# Mutating a minibinder against a flavodoxin-like domain

The site on this target, a flavodoxin-like domain-containing protein from the Terrabacteria group, poses a mixed chemical problem. Its loops present aromatic and aliphatic side chains close to charged arginines and lysines, so a binder has to cover nonpolar surface without stranding polar groups away from water. All structures and binding outcomes described here come from computer prediction, and none has been measured in an assay.

Target sequence: MKALIIFESMFGNTQSIAHAVAEGLGDAYDVRVADVATMPRAYGVDLVVVGGPTHAFGMSRPSTREDARRQGTVREGAVAAGLREYFDCSPVLHGLAAAAFDTKINKPLVPGSAARKAQKELRRLGCRIVLPAEHFLVTGTGGPLLEGERERARQWGAALAQAAAREHHSV

Starting minibinder, 68 residues: LEQLRAFLRWYLEEYRDDFDEQDVREFEALMGSDAALRDFQENLVDLGDNPEFPEPFRPFRFKGLFYN

A model of the two together, with the target as the first chain:
């Protein structure tokens, strides 16, 4: 069984979560973790997972990525493309098992989720969502992640594998 | 706070296609709480010039806390 995790990350928080999710999947899947900037294709995989930061209430836009670059040192290539561009260029992904996660500021009543939007895009592309969109909390622009979030991401990865296996067996 | 509330209402309507019903409820919860709006303004908004926003809202700029 093969899994592809595609991440968008400006300051490394979402990248850290992506690797933790891969650890949780690693008992059941041969997992590849790819930066969204490489525009990885989901050919020949059994599960695709996407993750991105929540920028101003949703998936990043060119303007919000540029603002992030002005406000700190960003990862190489992070400004040029994000999940929004990946979905715009993606072929239809008929029946592919999928899930989405984001990193989001740990503040009450801050609206929006990149993961909910990504989940909608995955459905539009024909994916089968195996678990609801998940959020992992950060305390600041460059991190750190809220205590315990990396372990929670590992557990979520294991839950993805269990959810996808149940659907596989039902065939 | 009224200017921020008006900005958030405008943002929700301008980008409506990006938002589901849960997002709308979350915007309404923020806009309906003076304490939450004050916290949002103090922690997540800066003053600047954003040429992508219409004239009354150009001074609003998000702090990097949104850019993980």
């Amino acid at each position: 069984m093969k899994a592809l995790i595609i991440f968008e990350s400006m300051f490394g928080n979402t990248q850290s979560i992506a690797h933790a999710v891969a650890e949780g999947l690693g008992d059941a899947y041969d997992v590849r973790v790819a930066d969204v900037a490489t525009m990885p294709r989901a050919y020949g995989v059994d599960l695709v997972v996407v993750g991105g930061p929540t920028h101003a209430f949703g998936m990043s836009r060119p303007s919000t990525r540029e603002d992030a670059r002005r406000q700190g040192t960003v990862r190489e290539g992070a400004v040029a493309a994000g999940l929004r561009e990946y979905f715009d260029c993606s072929p239809v992904l008929h029946g592919l098992a999928a899930a989405a996660f984001d990193t989001k500021i740990n503040k009450p009543l801050v609206p929006g989720s990149a993961a909910r939007k990504a989940q909608k895009e995955l459905r539009r592309l024909g994916c089968r969502i195996v678990l609801p969109a998940e959020h992992f909390l950060v305390t600041g622009t460059g991190g750190p992640l809220l205590e315990g979030e990396r372990e929670r991401a590992r557990q979520w990865g294991a839950a993805l594998a269990q959810a996808a296996a149940r659907e596989h067996h039902s065939v | 706070l009224e200017q921020l509330r008006a900005f958030l209402r405008w943002y929700l309507e301008e980008y409506r296609d990006d938002f589901d019903e849960q997002d709308v409820r979350e915007f309404e919860a923020l806009m309906g709480s003076d304490a939450a709006l004050r916290d949002f303004q103090e922690n997540l908004v800066d003053l600047g010039d954003n040429p992508e926003f219409p004239e009354p809202f150009r001074p609003f700029r998000f702090k990097g806390l949104f850019y993980n």

Each mutant is made from, and compared with, the best design so far, called the parent sequence.

## K63R and Y67F

Binder loop residue Lys63 has no stable contact, while Tyr67, near the C terminus, packs against target Phe11, Asp67, Ala68 and Gln71 and makes a backbone hydrogen bond to His55. Computed binding is essentially unchanged, and the parent sequence stays. Arg63 only grazes target Gln71, and Phe67 lies against target Phe11, Ala68 and Thr141, suggesting that the hydroxyl is dispensable in this setting.

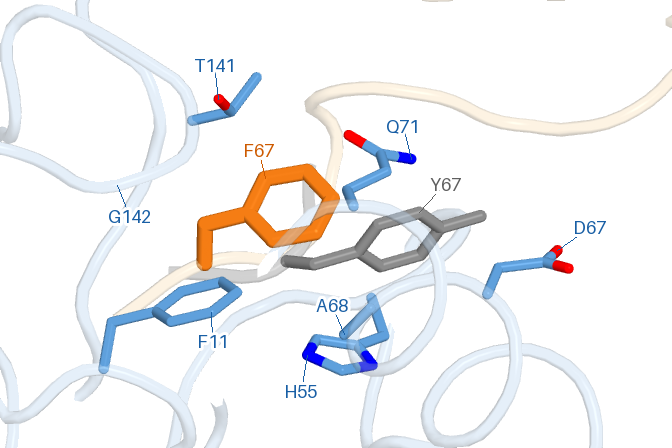
Y67F, with the old side chain in gray, the new one in orange and target residues, including Phe11, Ala68 and Thr141, in blue. Only one of the repeated predictions is pictured each time, with dashes for its possible hydrogen bonds; some don't hold up in repeat predictions, and the text doesn't count them.

## D39E and L65R

Asp39 in binder helix 3 forms a salt bridge with target Lys107, and loop residue Leu65 rests on target Ile105. Computed binding holds level, so neither mutation is kept. Glu39 loses the bridge, while Arg65 reaches target Gly140 and Thr141, with a backbone hydrogen bond to the latter. Gains and losses may cancel.

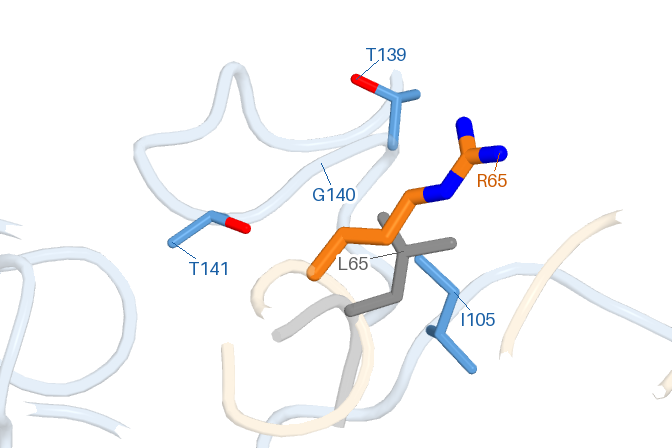
L65R with target Ile105, Gly140 and Thr141.

## A36D and L65Y

Binder Ala36, in helix 3, contacts target Leu109, and Leu65 contacts target Ile105. The mutant roughly matches the parent sequence in computed binding and is set aside. Asp36 hardly reaches Leu109. Tyr65 spreads over target Thr54 through Phe57 and Val110 and hydrogen-bonds to the Pro111 backbone, so a wider footprint need not mean a better design.

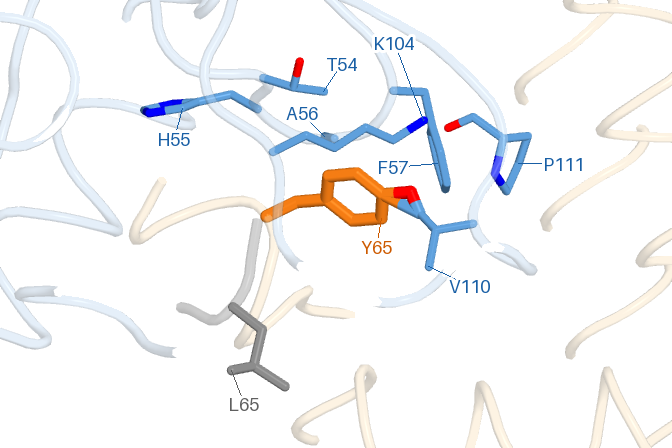
L65Y, with the old binder laid onto the new pose, near target His55, Phe57, Val110 and Pro111.

## D18Q and N68K

Asp18 in binder helix 1 pairs with target Arg61 and Arg84. The terminal Asn68 touches target Val138 and shares a backbone hydrogen bond with Phe11. There is no appreciable change in computed binding, and the parent sequence stands. Gln18 retains only a hydrogen bond to target Arg61, whereas Lys68 adds bonds to target Ser9, Met10, Gly140 and Thr141, perhaps offsetting the lost salt bridges.

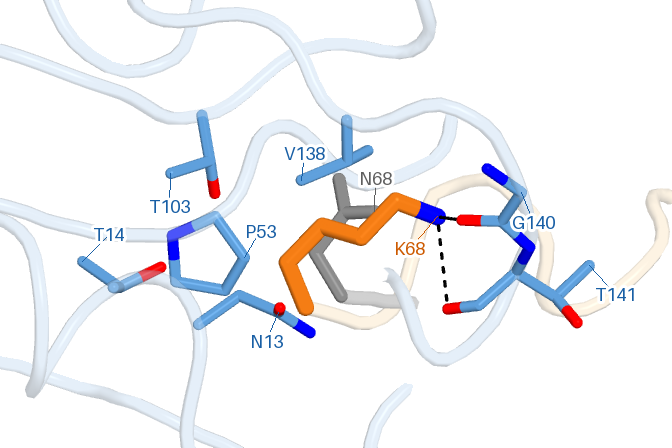
N68K with target Pro53, Thr103, Val138 and Thr141.

## D39L and F66Y

Binder Asp39 pairs with target Lys107, and loop residue Phe66 sits among target His55, Ala56, Ile105 and Val110. Computed binding stays about the same, and both mutations are dropped. Leu39 makes no lasting contact, and Tyr66 occupies much the same place as the old ring. The bridge to Lys107 appears to contribute little.

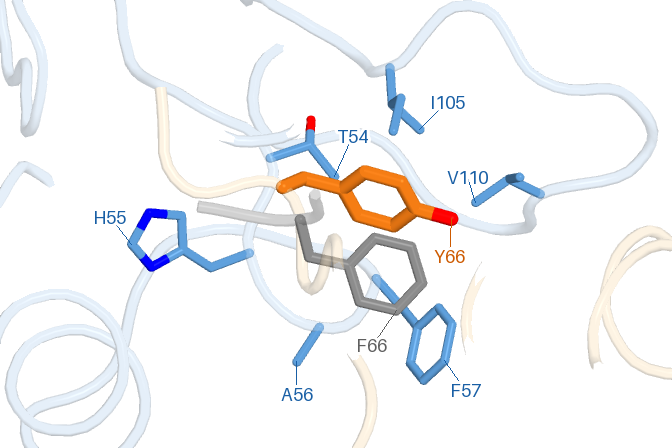
F66Y with target Thr54, His55, Ile105 and Val110.

## Y15F and M31I

Tyr15 in binder helix 1 leans on target Arg61, while Met31 in helix 2 has no regular target partner. The pair leaves computed binding about where it was and is not retained. Neither new residue contacts the target steadily, which suggests that the Tyr15 contact is a minor one here.

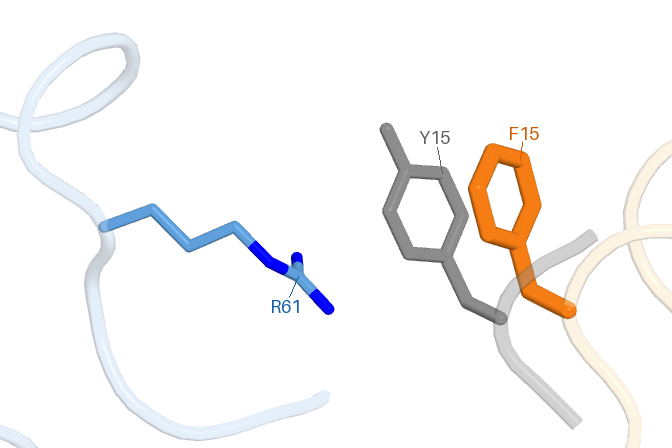
Y15F with target Arg61.

## F19L and D39S

Binder loop residue Phe19 packs against target Phe57, and Asp39 bridges to target Lys107. Again computed binding is level, and the parent sequence remains. Leu19 merely brushes target Lys117, and Ser39 has no stable partner, so both original contacts seem expendable.

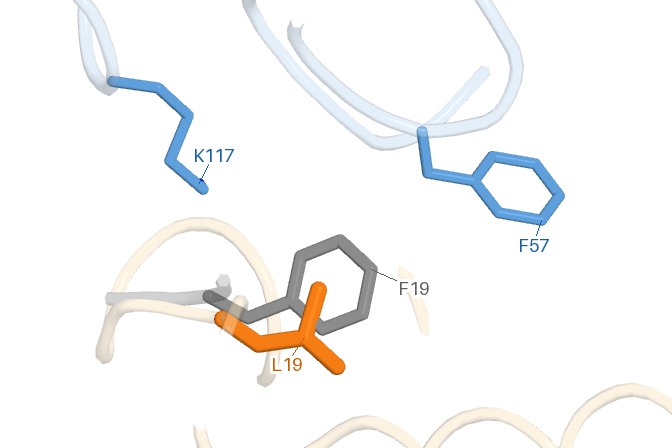
F19L with target Phe57 and Lys117.

## E52W and F66M

Binder loop residue Glu52 grazes target Ser63, and Phe66 contacts target His55, Ala56, Ile105 and Val110. Computed binding goes up, and this mutant becomes the parent sequence.

Trp52 lies against target Ser63 and Glu66 and hydrogen-bonds to Asp67. Met66 contacts target Ala56, Phe57 and Val110, and its backbone bonds to that of Ala56. Binder Leu8 also reaches target Phe57. Flexible methionine may let the tail settle against the target loop, although its effect cannot be separated from that of tryptophan.

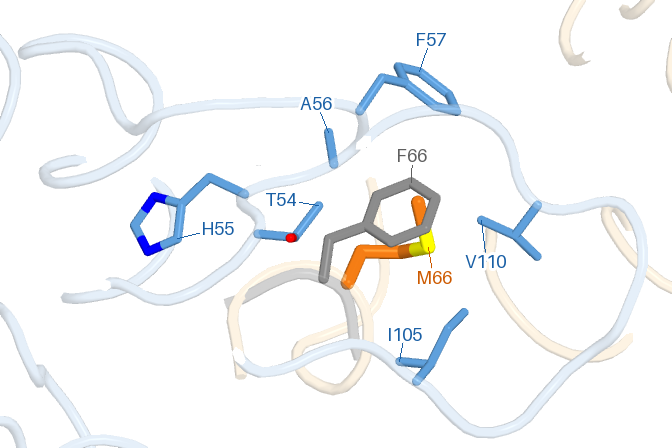
F66M with target Ala56, Phe57, Ile105 and Val110.

## D23R and Y67G

Asp23 in binder helix 2 forms a salt bridge with target Arg116. Binder Tyr67 now packs against target His55, Thr64, Asp67, Ala68 and Gln71. Computed binding goes down sharply, and the mutant is discarded. No reliable pose emerges, so the new contacts are unknown. Arginine would plausibly repel Arg116, while glycine removes a well-packed ring and loosens the tail. Either or both could be responsible.

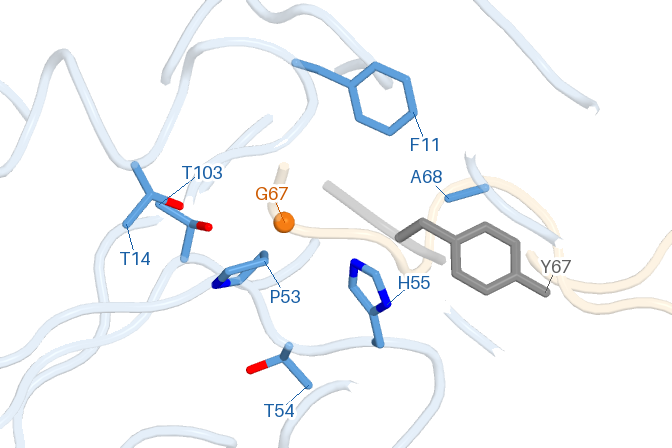
Y67G, with the mutant laid onto the earlier design's pose, near target Phe11, His55 and Ala68.

## Y15F and N68V

Binder Tyr15 rests on target Arg61, and Asn68 now hydrogen-bonds to target Asn13, Thr54, Thr103 and Lys104 while touching Val138. With these mutations computed binding goes up, and both are carried forward.

Phe15 keeps the Arg61 contact. Val68 makes backbone hydrogen bonds to target Asn13 and Thr103 and packs against Lys104, Val138 and Thr141. A compact nonpolar side chain may suit this surface, much of it on strands. The earlier neutral mutant containing Y15F points toward valine, but does not isolate it.

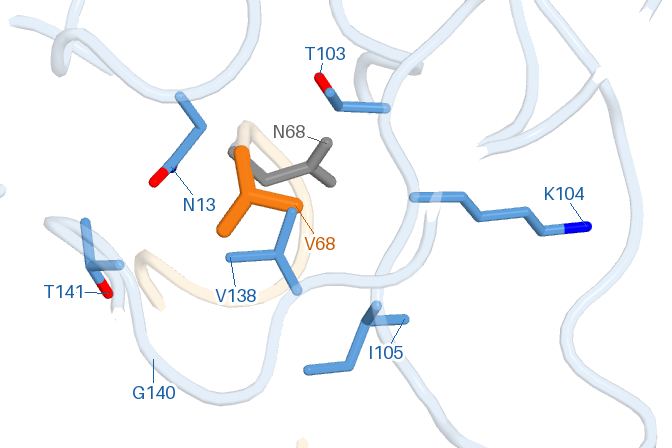
N68V with target Asn13, Thr103, Lys104, Val138 and Thr141.

## L44V and Y67F

Binder loop residue Leu44 lies against target Lys107, and Tyr67 holds its place among target His55, Thr64, Asp67, Ala68 and Gln71. Computed binding goes down, so the parent sequence is kept. The shorter Val44 leaves Lys107 and only skims target Ile105 and Val110, while Phe67 preserves the tyrosine's contacts. Because Y67F was tolerated in an earlier mutant, lost packing at position 44 is the likelier cause.

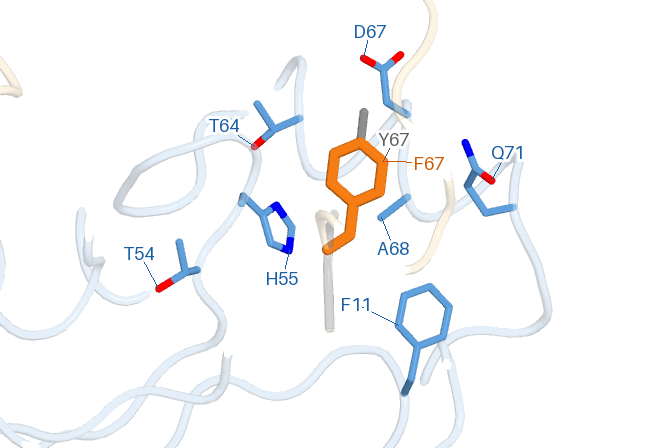
Y67F with target His55, Thr64, Asp67, Ala68 and Gln71.

## Y11D and F62S

Tyr11 in binder helix 1 packs against target Phe57 and hydrogen-bonds to target Arg61 and the Ala56 backbone. Binder loop residue Phe62 covers target Ala56 and Phe57, with a backbone bond to Gln71. Replacing both rings sends computed binding down, and the mutant is dropped. Asp11 still touches Phe57 but loses the hydrogen bonds, and Ser62 has no steady contact. Small polar residues probably cover this nonpolar patch poorly.

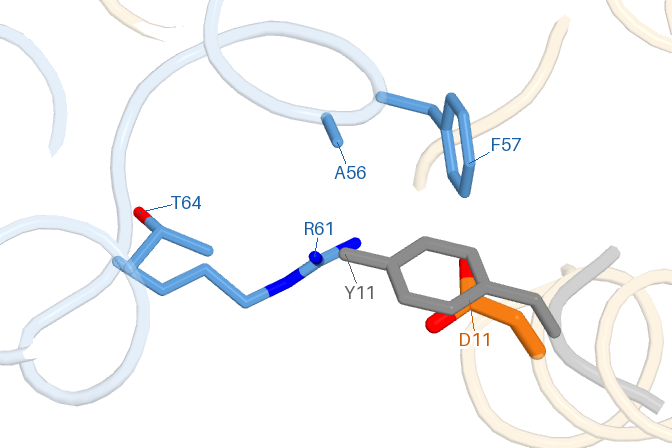
Y11D with target Ala56, Phe57, Arg61 and Thr64.

## F53Y and P59H

Phe53 and Pro59 are binder loop residues with no stable target contact. Computed binding goes up, making this the new parent sequence. Neither Tyr53 nor His59 engages the target steadily. Elsewhere, binder Asp17 and Asp18 gain bonds to target Lys117, while binder Tyr11 loses its hydrogen bonds and Asp39 its salt bridge. An indirect effect on loop shape is possible, but the contacts do not explain the gain.

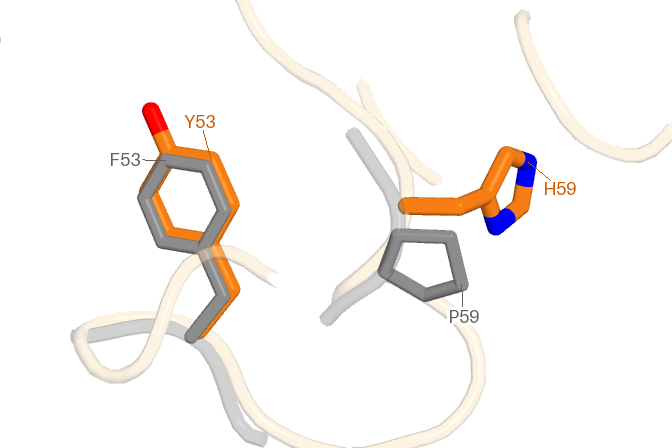
F53Y and P59H, with no target residue close enough to be drawn.

## Q22E and W52E

Gln22 in binder helix 2 lies against target Arg116, and Trp52 now contacts only target Ser63. For this mutant computed binding goes down, and the parent sequence stays. Glu22 gains a salt bridge to Arg116, but binder Asp20 loses its own, and the bonds to target Lys117 disappear. Glu52 scarcely meets Ser63. Another carboxylate may simply compete with the acids already around Arg116.

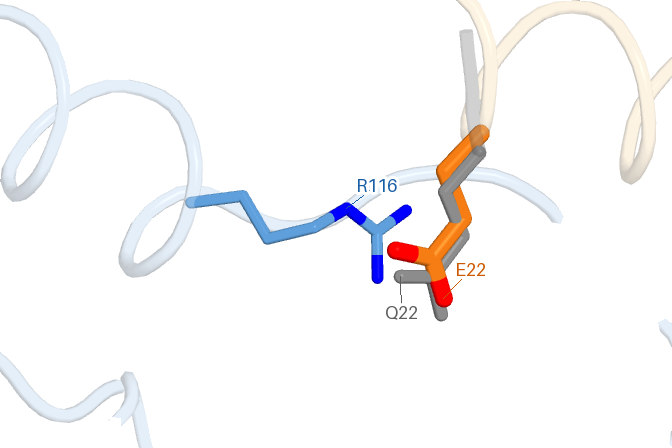
Q22E with target Arg116.

## F40L and W52E

Phe40 in binder helix 3 contacts target Phe57 and Val110, and Trp52 rests on target Ser63. Computed binding goes up, and both mutations enter the parent sequence, restoring the original Glu52.

Leu40 keeps the Phe57 contact, and Glu52 again grazes Ser63. Binder Ala36 and Asp39 regain target Leu109 and Lys107, respectively, so the smaller leucine may let helix 3 seat better. W52E appears in both this mutant and the preceding one, which suggests that its partner mutations account for the opposite outcomes.

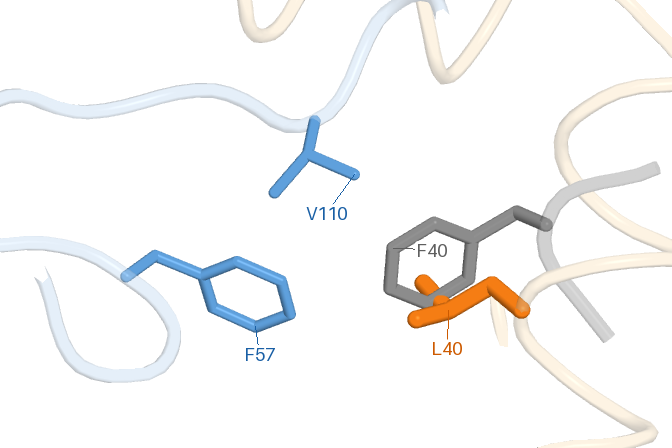
F40L with target Phe57 and Val110.

## F7V and M66I

Phe7 in binder helix 1 lightly touches target Phe57. Binder Met66 packs against target Ala56, Ile105 and Val110 and bonds to the Ala56 backbone. Computed binding goes down steeply, and neither mutation is kept. Val7 has no stable contact, and Ile66 is left with only a backbone hydrogen bond to target His55. Isoleucine branches close to the backbone and may not fit where methionine and the aromatic residues do, though losing Phe7 could also disturb the binder's fold.

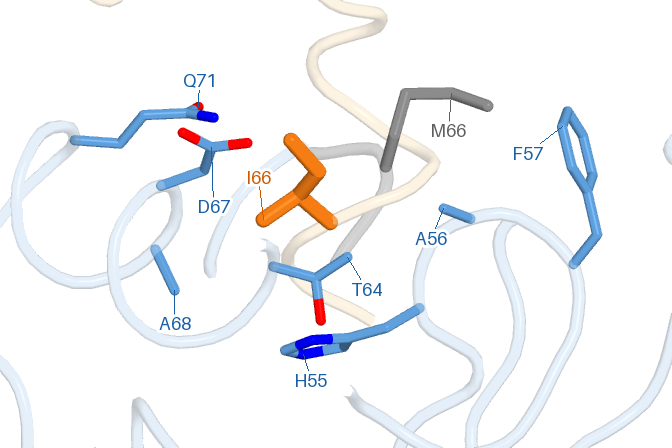
M66I with target His55, Ala56 and Phe57.

## D18F and Y67I

Binder Asp18 forms salt bridges with target Arg61, Arg84 and Lys117, and Tyr67 contacts target His55, Thr64, Asp67 and Ala68. Computed binding goes down by a wide margin, leaving the parent sequence in place. Phe18 makes only a backbone bond to Lys117, Ile67 shifts to target Phe11 and Thr141, and binder Leu40 and Phe62 lose target Phe57. Lost charge pairing and lost aromatic packing may both contribute.

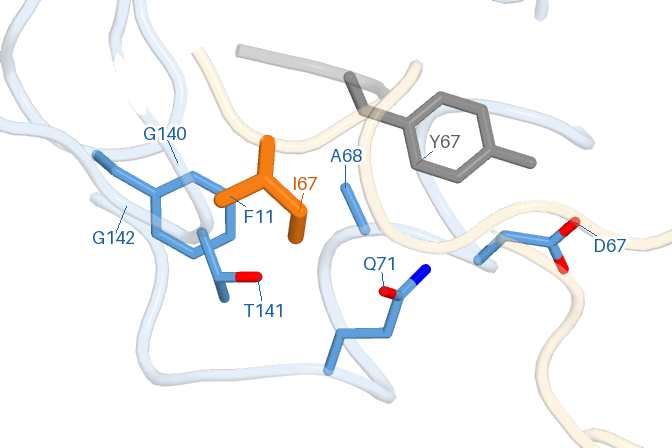
Y67I with target Phe11, Asp67, Ala68 and Thr141.

## The resulting design

The best design is the parent sequence reached with F40L and W52E. It differs from the start by Y15F, F40L, F53Y, P59H, F66M and N68V. Its computed binding is far better, and its interface is predicted with confidence.

Final sequence: LEQLRAFLRWYLEEFRDDFDEQDVREFEALMGSDAALRDLQENLVDLGDNPEYPEPFRHFRFKGLMYV

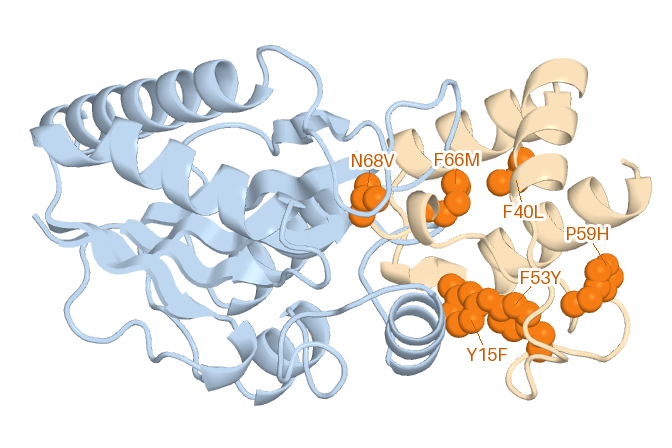
The whole final complex, with the target in pale blue, the binder in pale orange and side chains that differ from the start as orange spheres.

## What this target wants from a binder

The predictions favor nonpolar cover for target Phe57, supplied by binder Leu8, Tyr11, Phe27, Leu40 and Phe62, with Leu30 and Ala36 extending it to target Leu109. They also favor acids facing the basic residues: binder Asp18 toward target Arg61, Arg84 and Lys117, and binder Asp20, Asp23 and Glu26 toward target Arg116. Binder position 39 tolerates varied side chains.

In the binder's tail, the favored combination is flexible methionine at 66, an aromatic ring at 67 and compact valine at 68, with backbone hydrogen bonds securing the chain. Loop positions 53 and 59 appear able to help without direct contact.

The predictions disfavor mutants that pair loss of the ring at 67 with loss of an acid at 18 or 23, make positions 11 and 62 small and polar, or combine Val7 with Ile66. Mutants that shorten Leu44 or add an acid at 22 also fare worse. Because every mutation was tested alongside another, these preferences at single positions remain inferences.